Biochemist: A tyrosine sits on one strand of the site on this target, a PDZ domain-containing protein from Pseudomonadota, and a nanobody is modelled against it.

The target sequence is MLRFGSPARPARPWLGMYTSEAEQRLVVSGLAKGAPADSAGVQLGDVVLEIAGERVSGLADMLRKVWRLGSAGVEIPLTVARDTDVTRLTVRSANRSDFLKKPQLQ

The starting nanobody is EVQLVESGGGLVQPGGSLRLSCAASGGSSGFNTMGWFRQAPGKEREFVAAINWDSDSTAYADSVKGRFTISADNSKNTAYLQMNSLKPEDTAVYYCAKPSLYDGYDWGQGTLVTVSS

The two are predicted to dock like this:
Amino acid sequence: MLRFGSPARPARPWLGMYTSEAEQRLVVSGLAKGAPADSAGVQLGDVVLEIAGERVSGLADMLRKVWRLGSAGVEIPLTVARDTDVTRLTVRSANRSDFLKKPQLQ
Amino acid sequence: EVQLVESGGGLVQPGGSLRLSCAASGGSSGFNTMGWFRQAPGKEREFVAAINWDSDSTAYADSVKGRFTISADNSKNTAYLQMNSLKPEDTAVYYCAKPSLYDGYDWGQGTLVTVSS
Repeated sequence: MLRFGSPARPARPWLGMYTSEAEQRLVVSGLAKGAPADSAGVQLGDVVLEIAGERVSGLADMLRKVWRLGSAGVEIPLTVARDTDVTRLTVRSANRSDFLKKPQLQ
Repeated sequence: EVQLVESGGGLVQPGGSLRLSCAASGGSSGFNTMGWFRQAPGKEREFVAAINWDSDSTAYADSVKGRFTISADNSKNTAYLQMNSLKPEDTAVYYCAKPSLYDGYDWGQGTLVTVSS
């Protein structure tokens, strides 16, 4: 139950990272230019392995793990496989609505 | 609203080649990636390849690596998928897609590729 005057829900963390399940792997297949994932160094072809040290089993699982870390602005520890290496990144999530208002989207 | 138009599909024998094109128009300039997906009859749509327009970085599904090449011509807002060494299992409707700022992807109409003797 929300208190009087409070928002209904805090904004969920958004990364601007688009993944597809391919051959039982979550592959980064799209990035919004200048969004949190792109800015943090995520690249097309990265395979998402872990969120905050926990192995992800699919897209829904990945999103649930991201969302439970907090609201927009929360840092998301992300582990990816890139080529033959494991890369660890920290993605500072954002509010999608605030990002959509930025001039670079014109 | 982004609009995506695929072309280049057709009938080809196993081992043959096709080149697909995807012309993009309209929509937001907030994305610099474009992808190809495919859907065979009775199957879910699956990822094939993606490219970042600015960096030329690419991603491929394992099933097409070494056989398919994605490229882009930024001056024409067009992405291409060169498909070599085609196999019957590559038969599908191929869709061009661009990430949507809201969720998921904006999709083209699709172009049919049939690989058959």

How should I read the results?

Structural biologist: Every structure and outcome here is a computed prediction, not a measurement. Numbering runs sequentially along each chain, with no antibody scheme. Substitutions are always in the nanobody, and each step is compared with the working design, the best so far.

Biochemist: We begin in CDR1, with alanine in place of Ser28, valine in place of Ser29 and methionine in place of Phe31. What do those residues touch?

Structural biologist: Ser28 has no steady partner, Ser29 hydrogen-bonds to the target's Gln106 backbone, and Phe31 lies against its Tyr18 and Ala32. The variant is inferior by the score. Ala28 and Val29 find no lasting contact, and Met31 keeps only Ala32. Losing the ring or the hydroxyl could explain it.

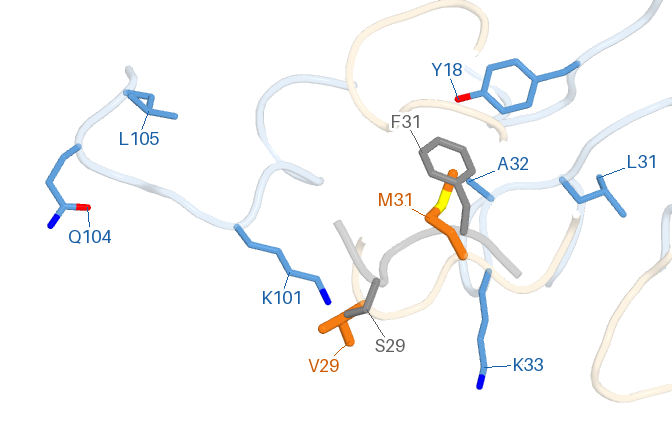
Methionine in place of Phe31 and valine in place of Ser29 near target Tyr18, Ala32 and Leu105, with old side chains gray, new ones orange and target residues blue. Throughout, dashed lines are the polar contacts of just the one model drawn; some don't hold up in repeat predictions, and the text doesn't count them.

Biochemist: What about serine in place of Gly30?

Structural biologist: The glycine forms a backbone-to-backbone hydrogen bond with the target's Lys33. The score is essentially unchanged. Serine keeps that bond and adds nothing, so we stay with glycine.

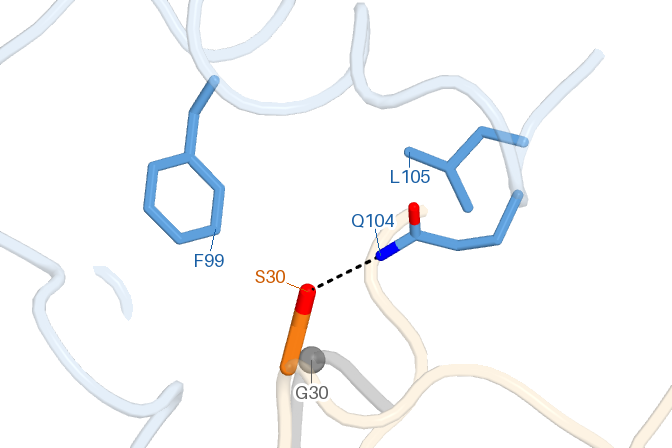
Serine in place of Gly30, with target Phe99, Gln104 and Leu105.

Biochemist: And methionine in place of Ala50, in CDR2?

Structural biologist: Ala50 nestles against the target's Ser29 and Leu44. The modelled interaction gets weaker. Methionine holds only Ser29, and the nanobody's Thr33 loses its packing against target Leu31, suggesting too little room for a long side chain.

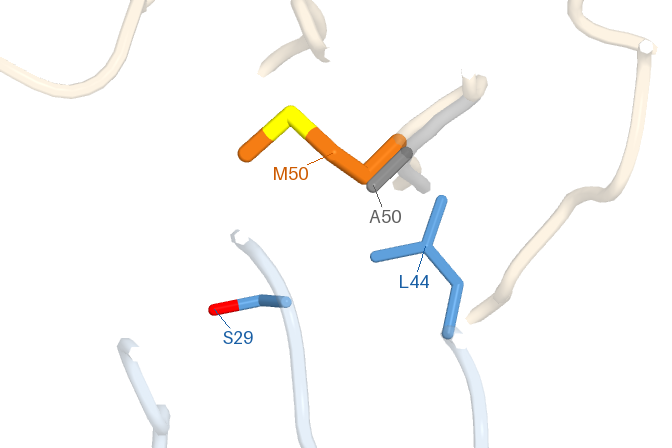
Methionine in place of Ala50, with target Ser29 and Leu44.

Biochemist: In CDR3, take arginine in place of Pro99, tyrosine in place of Leu101 and arginine in place of Tyr102.

Structural biologist: Pro99 rests on the target's Tyr18 and Gly30. Leu101 and Tyr102 both contact its Leu100, and Tyr102 makes a backbone hydrogen bond to its Arg96. This version is far inferior by the score, with no reliable pose. Added bulk, or positive charge near Arg96, may be responsible.

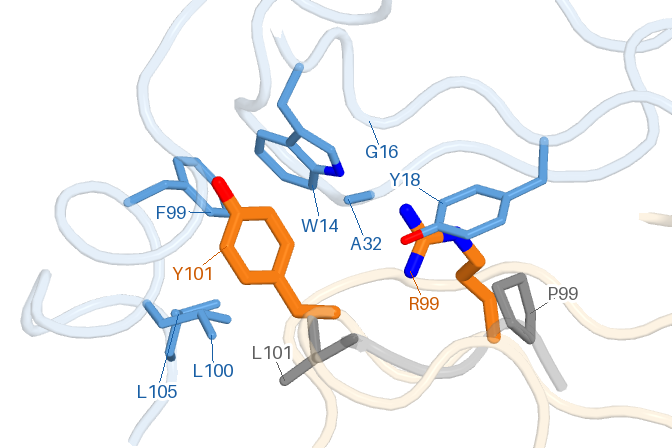
Tyrosine in place of Leu101 and arginine in place of Pro99, laid onto the earlier design's pose, with target Trp14, Tyr18 and Leu100.

Biochemist: How does aspartate in place of Tyr102 fare alone?

Structural biologist: It replaces the residue touching target Arg96 and Leu100, and the score hardly moves. Aspartate only grazes Arg96, while the nanobody's Gly30 gains a backbone hydrogen bond to target Gln104. The ring seems dispensable, but the substitution isn't kept here.

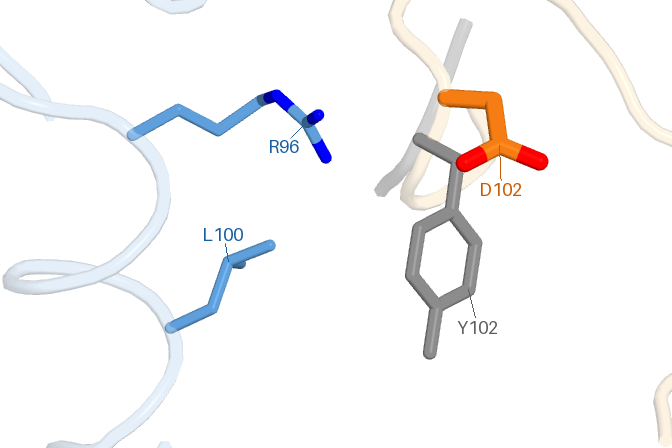
Aspartate in place of Tyr102, with target Arg96 and Leu100.

Biochemist: Back in CDR2, serine in place of Asn52?

Structural biologist: Asn52 leans on the target's Leu44. With serine, the modelled interaction gets weaker. The shorter side chain scarcely reaches that leucine, which probably leaves it less well covered.

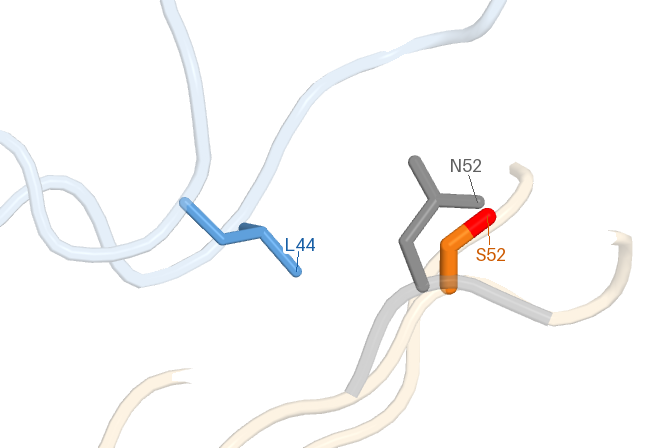
Serine in place of Asn52, with target Leu44.

Biochemist: What does glutamine in place of Pro99 do?

Structural biologist: It removes the ring sitting on target Tyr18 and Gly30. The modelled interaction gets much weaker, and no dependable pose emerges. Proline is compact and restrains the backbone, so I infer that a long, flexible polar residue, like the earlier arginine, spoils the fit or the loop's shape.

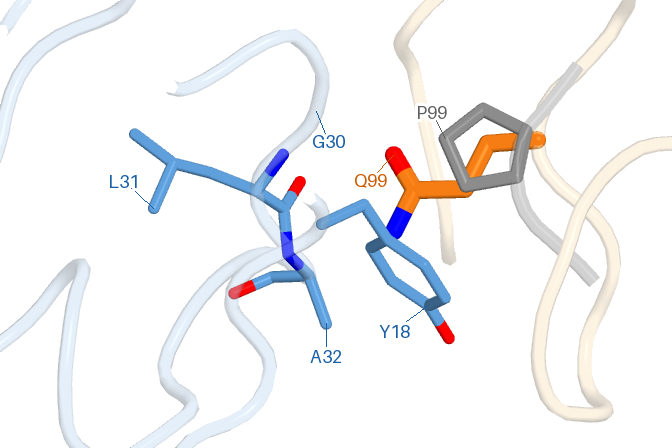
Glutamine in place of Pro99, with target Tyr18, Gly30, Leu31 and Ala32.

Biochemist: And leucine in place of Gly30?

Structural biologist: Glycine offers just its backbone bond to target Lys33. Leucine is superior by the score, and this becomes the working design. It preserves the bond and packs against the target's Ala32 and Phe99, probably burying nonpolar surface that serine cannot cover. Elsewhere, the nanobody's Ser63 gains a backbone hydrogen bond to target Glu23, while its Thr33 and Asn52 lose packing against target Leu31 and Leu44, respectively.

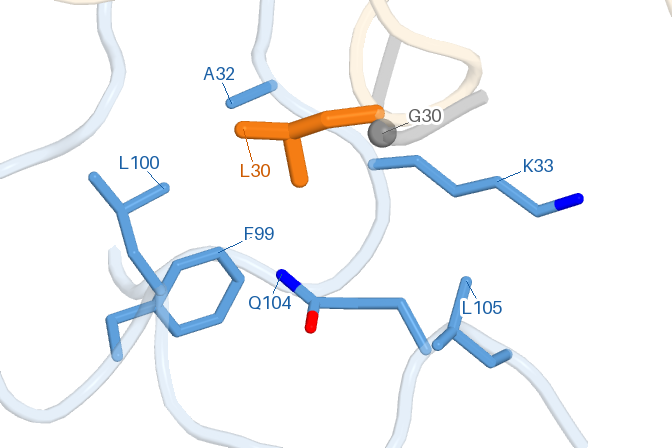
Leucine in place of Gly30, with target Ala32, Lys33 and Phe99.

Biochemist: Now phenylalanine in place of Ser29, leucine in place of Trp53 and aspartate in place of Tyr102.

Structural biologist: In the working design, Ser29 and Trp53 have no steady partners, and Tyr102 only brushes target Arg96. The score stays about level, so none is adopted. Phe29 skims the target's Lys33 and Leu105, Leu53 finds nothing lasting, and Asp102 brushes Arg96. Some neighbouring contacts shift, but these positions look peripheral.

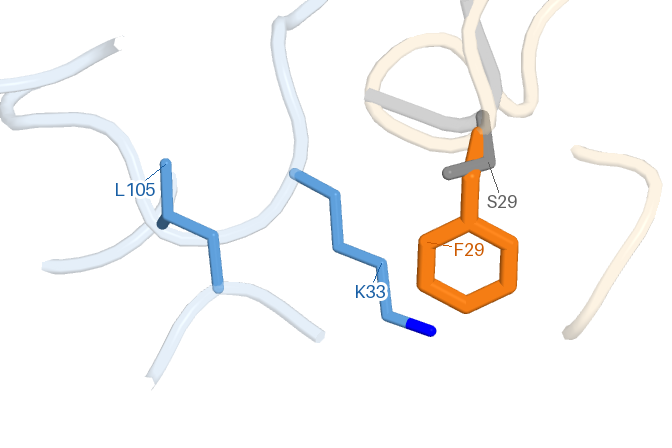
Phenylalanine in place of Ser29, with target Lys33 and Leu105.

Biochemist: Consider arginine in place of Thr33, leucine in place of Ser100 and glutamate in place of Asp103.

Structural biologist: Thr33 hydrogen-bonds to the target's Leu31 backbone and touches its Leu44. Ser100 makes a backbone hydrogen bond to target Tyr18, and Asp103 has a hydrogen bond to target Trp14 and a salt bridge with target Arg96. The result is far inferior by the score, without a trustworthy pose. All three replacements are larger, so crowding is plausible, though none can be singled out.

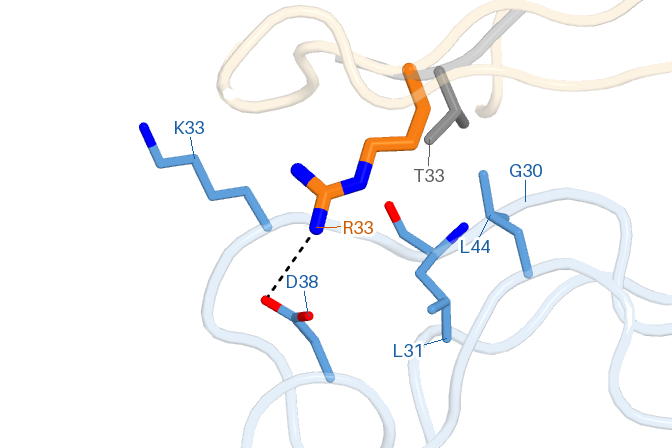
Arginine in place of Thr33, with target Gly30, Leu31 and Leu44.

Biochemist: What of asparagine in place of Asp54, alanine in place of Leu101 and phenylalanine in place of Asp103?

Structural biologist: Asp54 forms a salt bridge with target Lys33, and Asp103 holds target Trp14 and Arg96. Leu101 contacts target Leu100 and makes a backbone hydrogen bond to Arg96. The modelled interaction gets much weaker, and the nanobody cannot be placed reliably. Removing the negative charges facing that lysine and arginine is a likely cause.

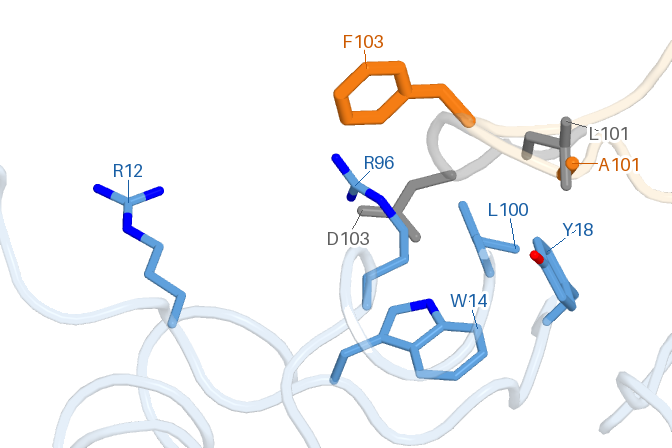
Phenylalanine in place of Asp103 and alanine in place of Leu101, with target Trp14, Arg96 and Leu100.

Biochemist: Then asparagine in place of Ser100, serine in place of Leu101 and aspartate in place of Tyr102?

Structural biologist: On the target, Ser100 has its backbone bond to Tyr18, Leu101 engages Arg96 and Leu100, and Tyr102 grazes Arg96. The modelled interaction gets stronger, and all three enter the working design. The new residues keep those same contacts. The nanobody's Leu30 gains packing against target Lys33, while its Phe31 loses target Tyr18. The contacts don't clearly explain the gain, and no single substitution can claim it.

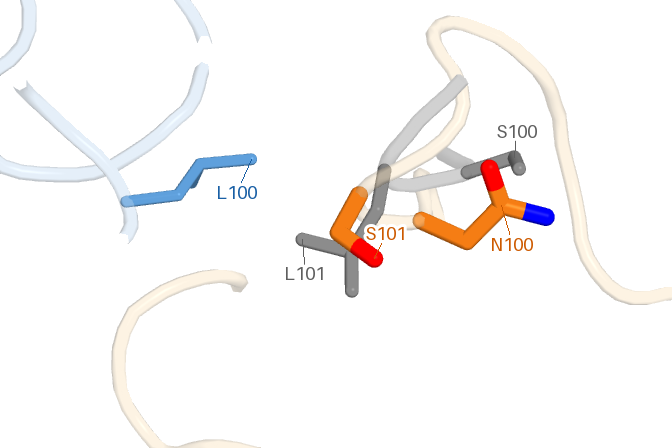
Serine in place of Leu101 and asparagine in place of Ser100, with target Leu100.

Biochemist: How about serine in place of Asn52, alanine in place of Ser57 and valine in place of Asp103?

Structural biologist: Asn52 and Ser57 just skim target Leu44, while Asp103 bonds to target Trp14 and both packs and pairs with target Arg96. By the score, this is far inferior. Ser52 and Ala57 still skim Leu44, but Val103 only brushes the target's Tyr18 and Arg96, and the nanobody's Leu30 loses packing against target Ala32 and Lys33. I suspect the lost carboxylate, although serine at 52 is also unfavorable alone in the earlier step.

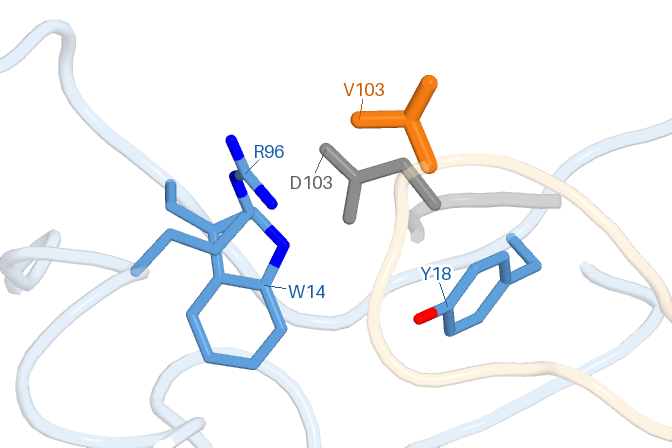
Valine in place of Asp103, with target Trp14, Tyr18 and Arg96.

Biochemist: Take tyrosine in place of Thr33, valine in place of Ile51 and aspartate in place of Asn100.

Structural biologist: Thr33 engages the target's Leu31 backbone and Leu44, Ile51 lightly touches that same Leu44, and Asn100 has the backbone bond to target Tyr18. The modelled interaction gets far weaker, leaving no credible pose. Tyrosine, like arginine, may be too big for position 33, but neither is tested alone.

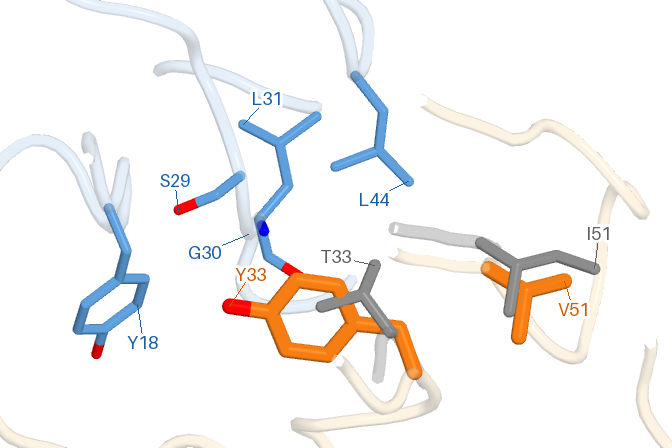
Tyrosine in place of Thr33 and valine in place of Ile51, with target Ser29, Gly30, Leu31 and Leu44.

Biochemist: And phenylalanine in place of Ser29 by itself?

Structural biologist: The serine now makes only glancing contact with target Lys33. There is no real change in the score, so serine stays. The ring merely brushes the target's Lys33 and Gln106, apparently finding no pocket to fill.

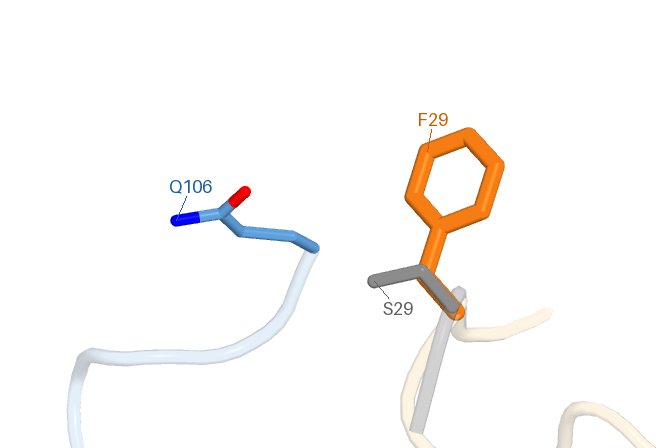
Phenylalanine in place of Ser29, with target Gln106.

Biochemist: What happens with phenylalanine in place of Leu30, glycine in place of Ala59 and asparagine in place of Gly104?

Structural biologist: Leu30 packs against the target's Ala32, Lys33 and Phe99, besides its backbone bond. Ala59 rests on target Leu44, and Gly104 grazes target Tyr18. The combination is inferior by the score. Phe30 keeps the bond and Phe99 but trades Ala32 and Lys33 packing for target Leu100. Gly59 hardly reaches Leu44, and Asn104 still grazes Tyr18, which the nanobody's Phe31 regains. Poorer fit at 30 or the missing methyl at 59 could be the cost.

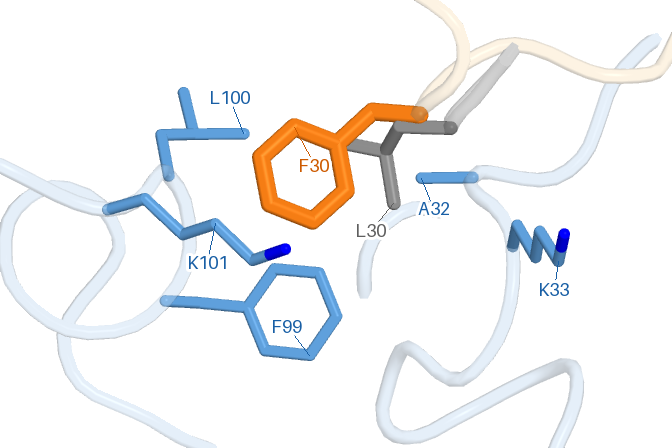
Phenylalanine in place of Leu30, with target Ala32, Lys33, Phe99 and Leu100.

Biochemist: And proline in place of Phe31?

Structural biologist: Phe31 lies against target Ala32. The modelled interaction gets much weaker, with no convincing pose. Proline removes the aromatic ring and constrains the backbone, which may distort CDR1 right beside the nanobody's Leu30.

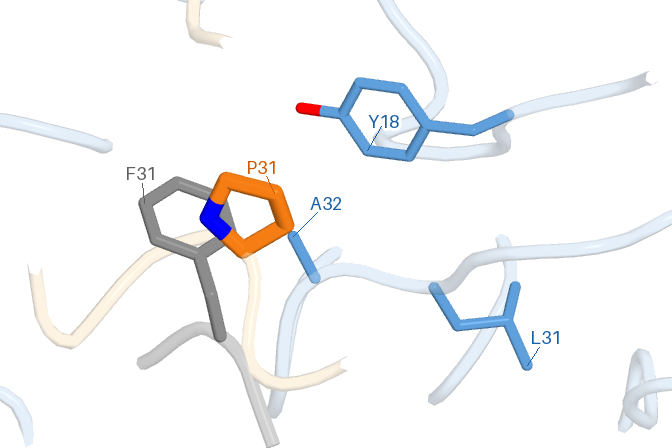
Proline in place of Phe31, with target Tyr18, Leu31 and Ala32.

Biochemist: Which design comes out best overall?

Structural biologist: The one carrying Leu30, Asn100, Ser101 and Asp102. It is far superior to the start by the score, though its predicted interface is only moderately confident.

Its sequence is EVQLVESGGGLVQPGGSLRLSCAASGGSSLFNTMGWFRQAPGKEREFVAAINWDSDSTAYADSVKGRFTISADNSKNTAYLQMNSLKPEDTAVYYCAKPNSDDGYDWGQGTLVTVSS

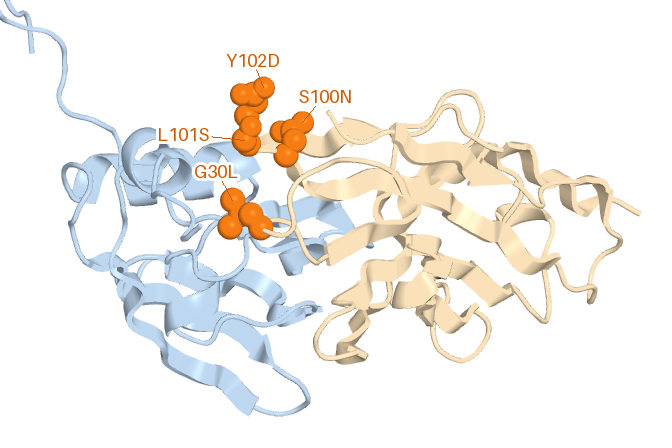
The whole final complex, with the target pale blue, the nanobody pale orange and side chains that differ from the start as orange spheres.

Biochemist: So what does this target want from a binder?

Structural biologist: The predictions favor leucine at 30, covering target Ala32 and Phe99 while its backbone bonds to target Lys33, with phenylalanine beside it at 31. They favor proline at 99 against target Tyr18, and a small alanine at 50 and asparagine at 52 near target Leu44.

With less certainty, since the evidence comes from combined substitutions, they favor Thr33 against the target's Leu31 backbone, Asp54 facing its Lys33, and Asp103 meeting its Trp14 and Arg96. Small polar residues at 100 to 102 do well together, while 29 and 102 appear tolerant. The things to avoid are bulk at 50 and probably 33, proline at 31, long polar side chains at 99, and giving up the aspartates that face the target's positive charges.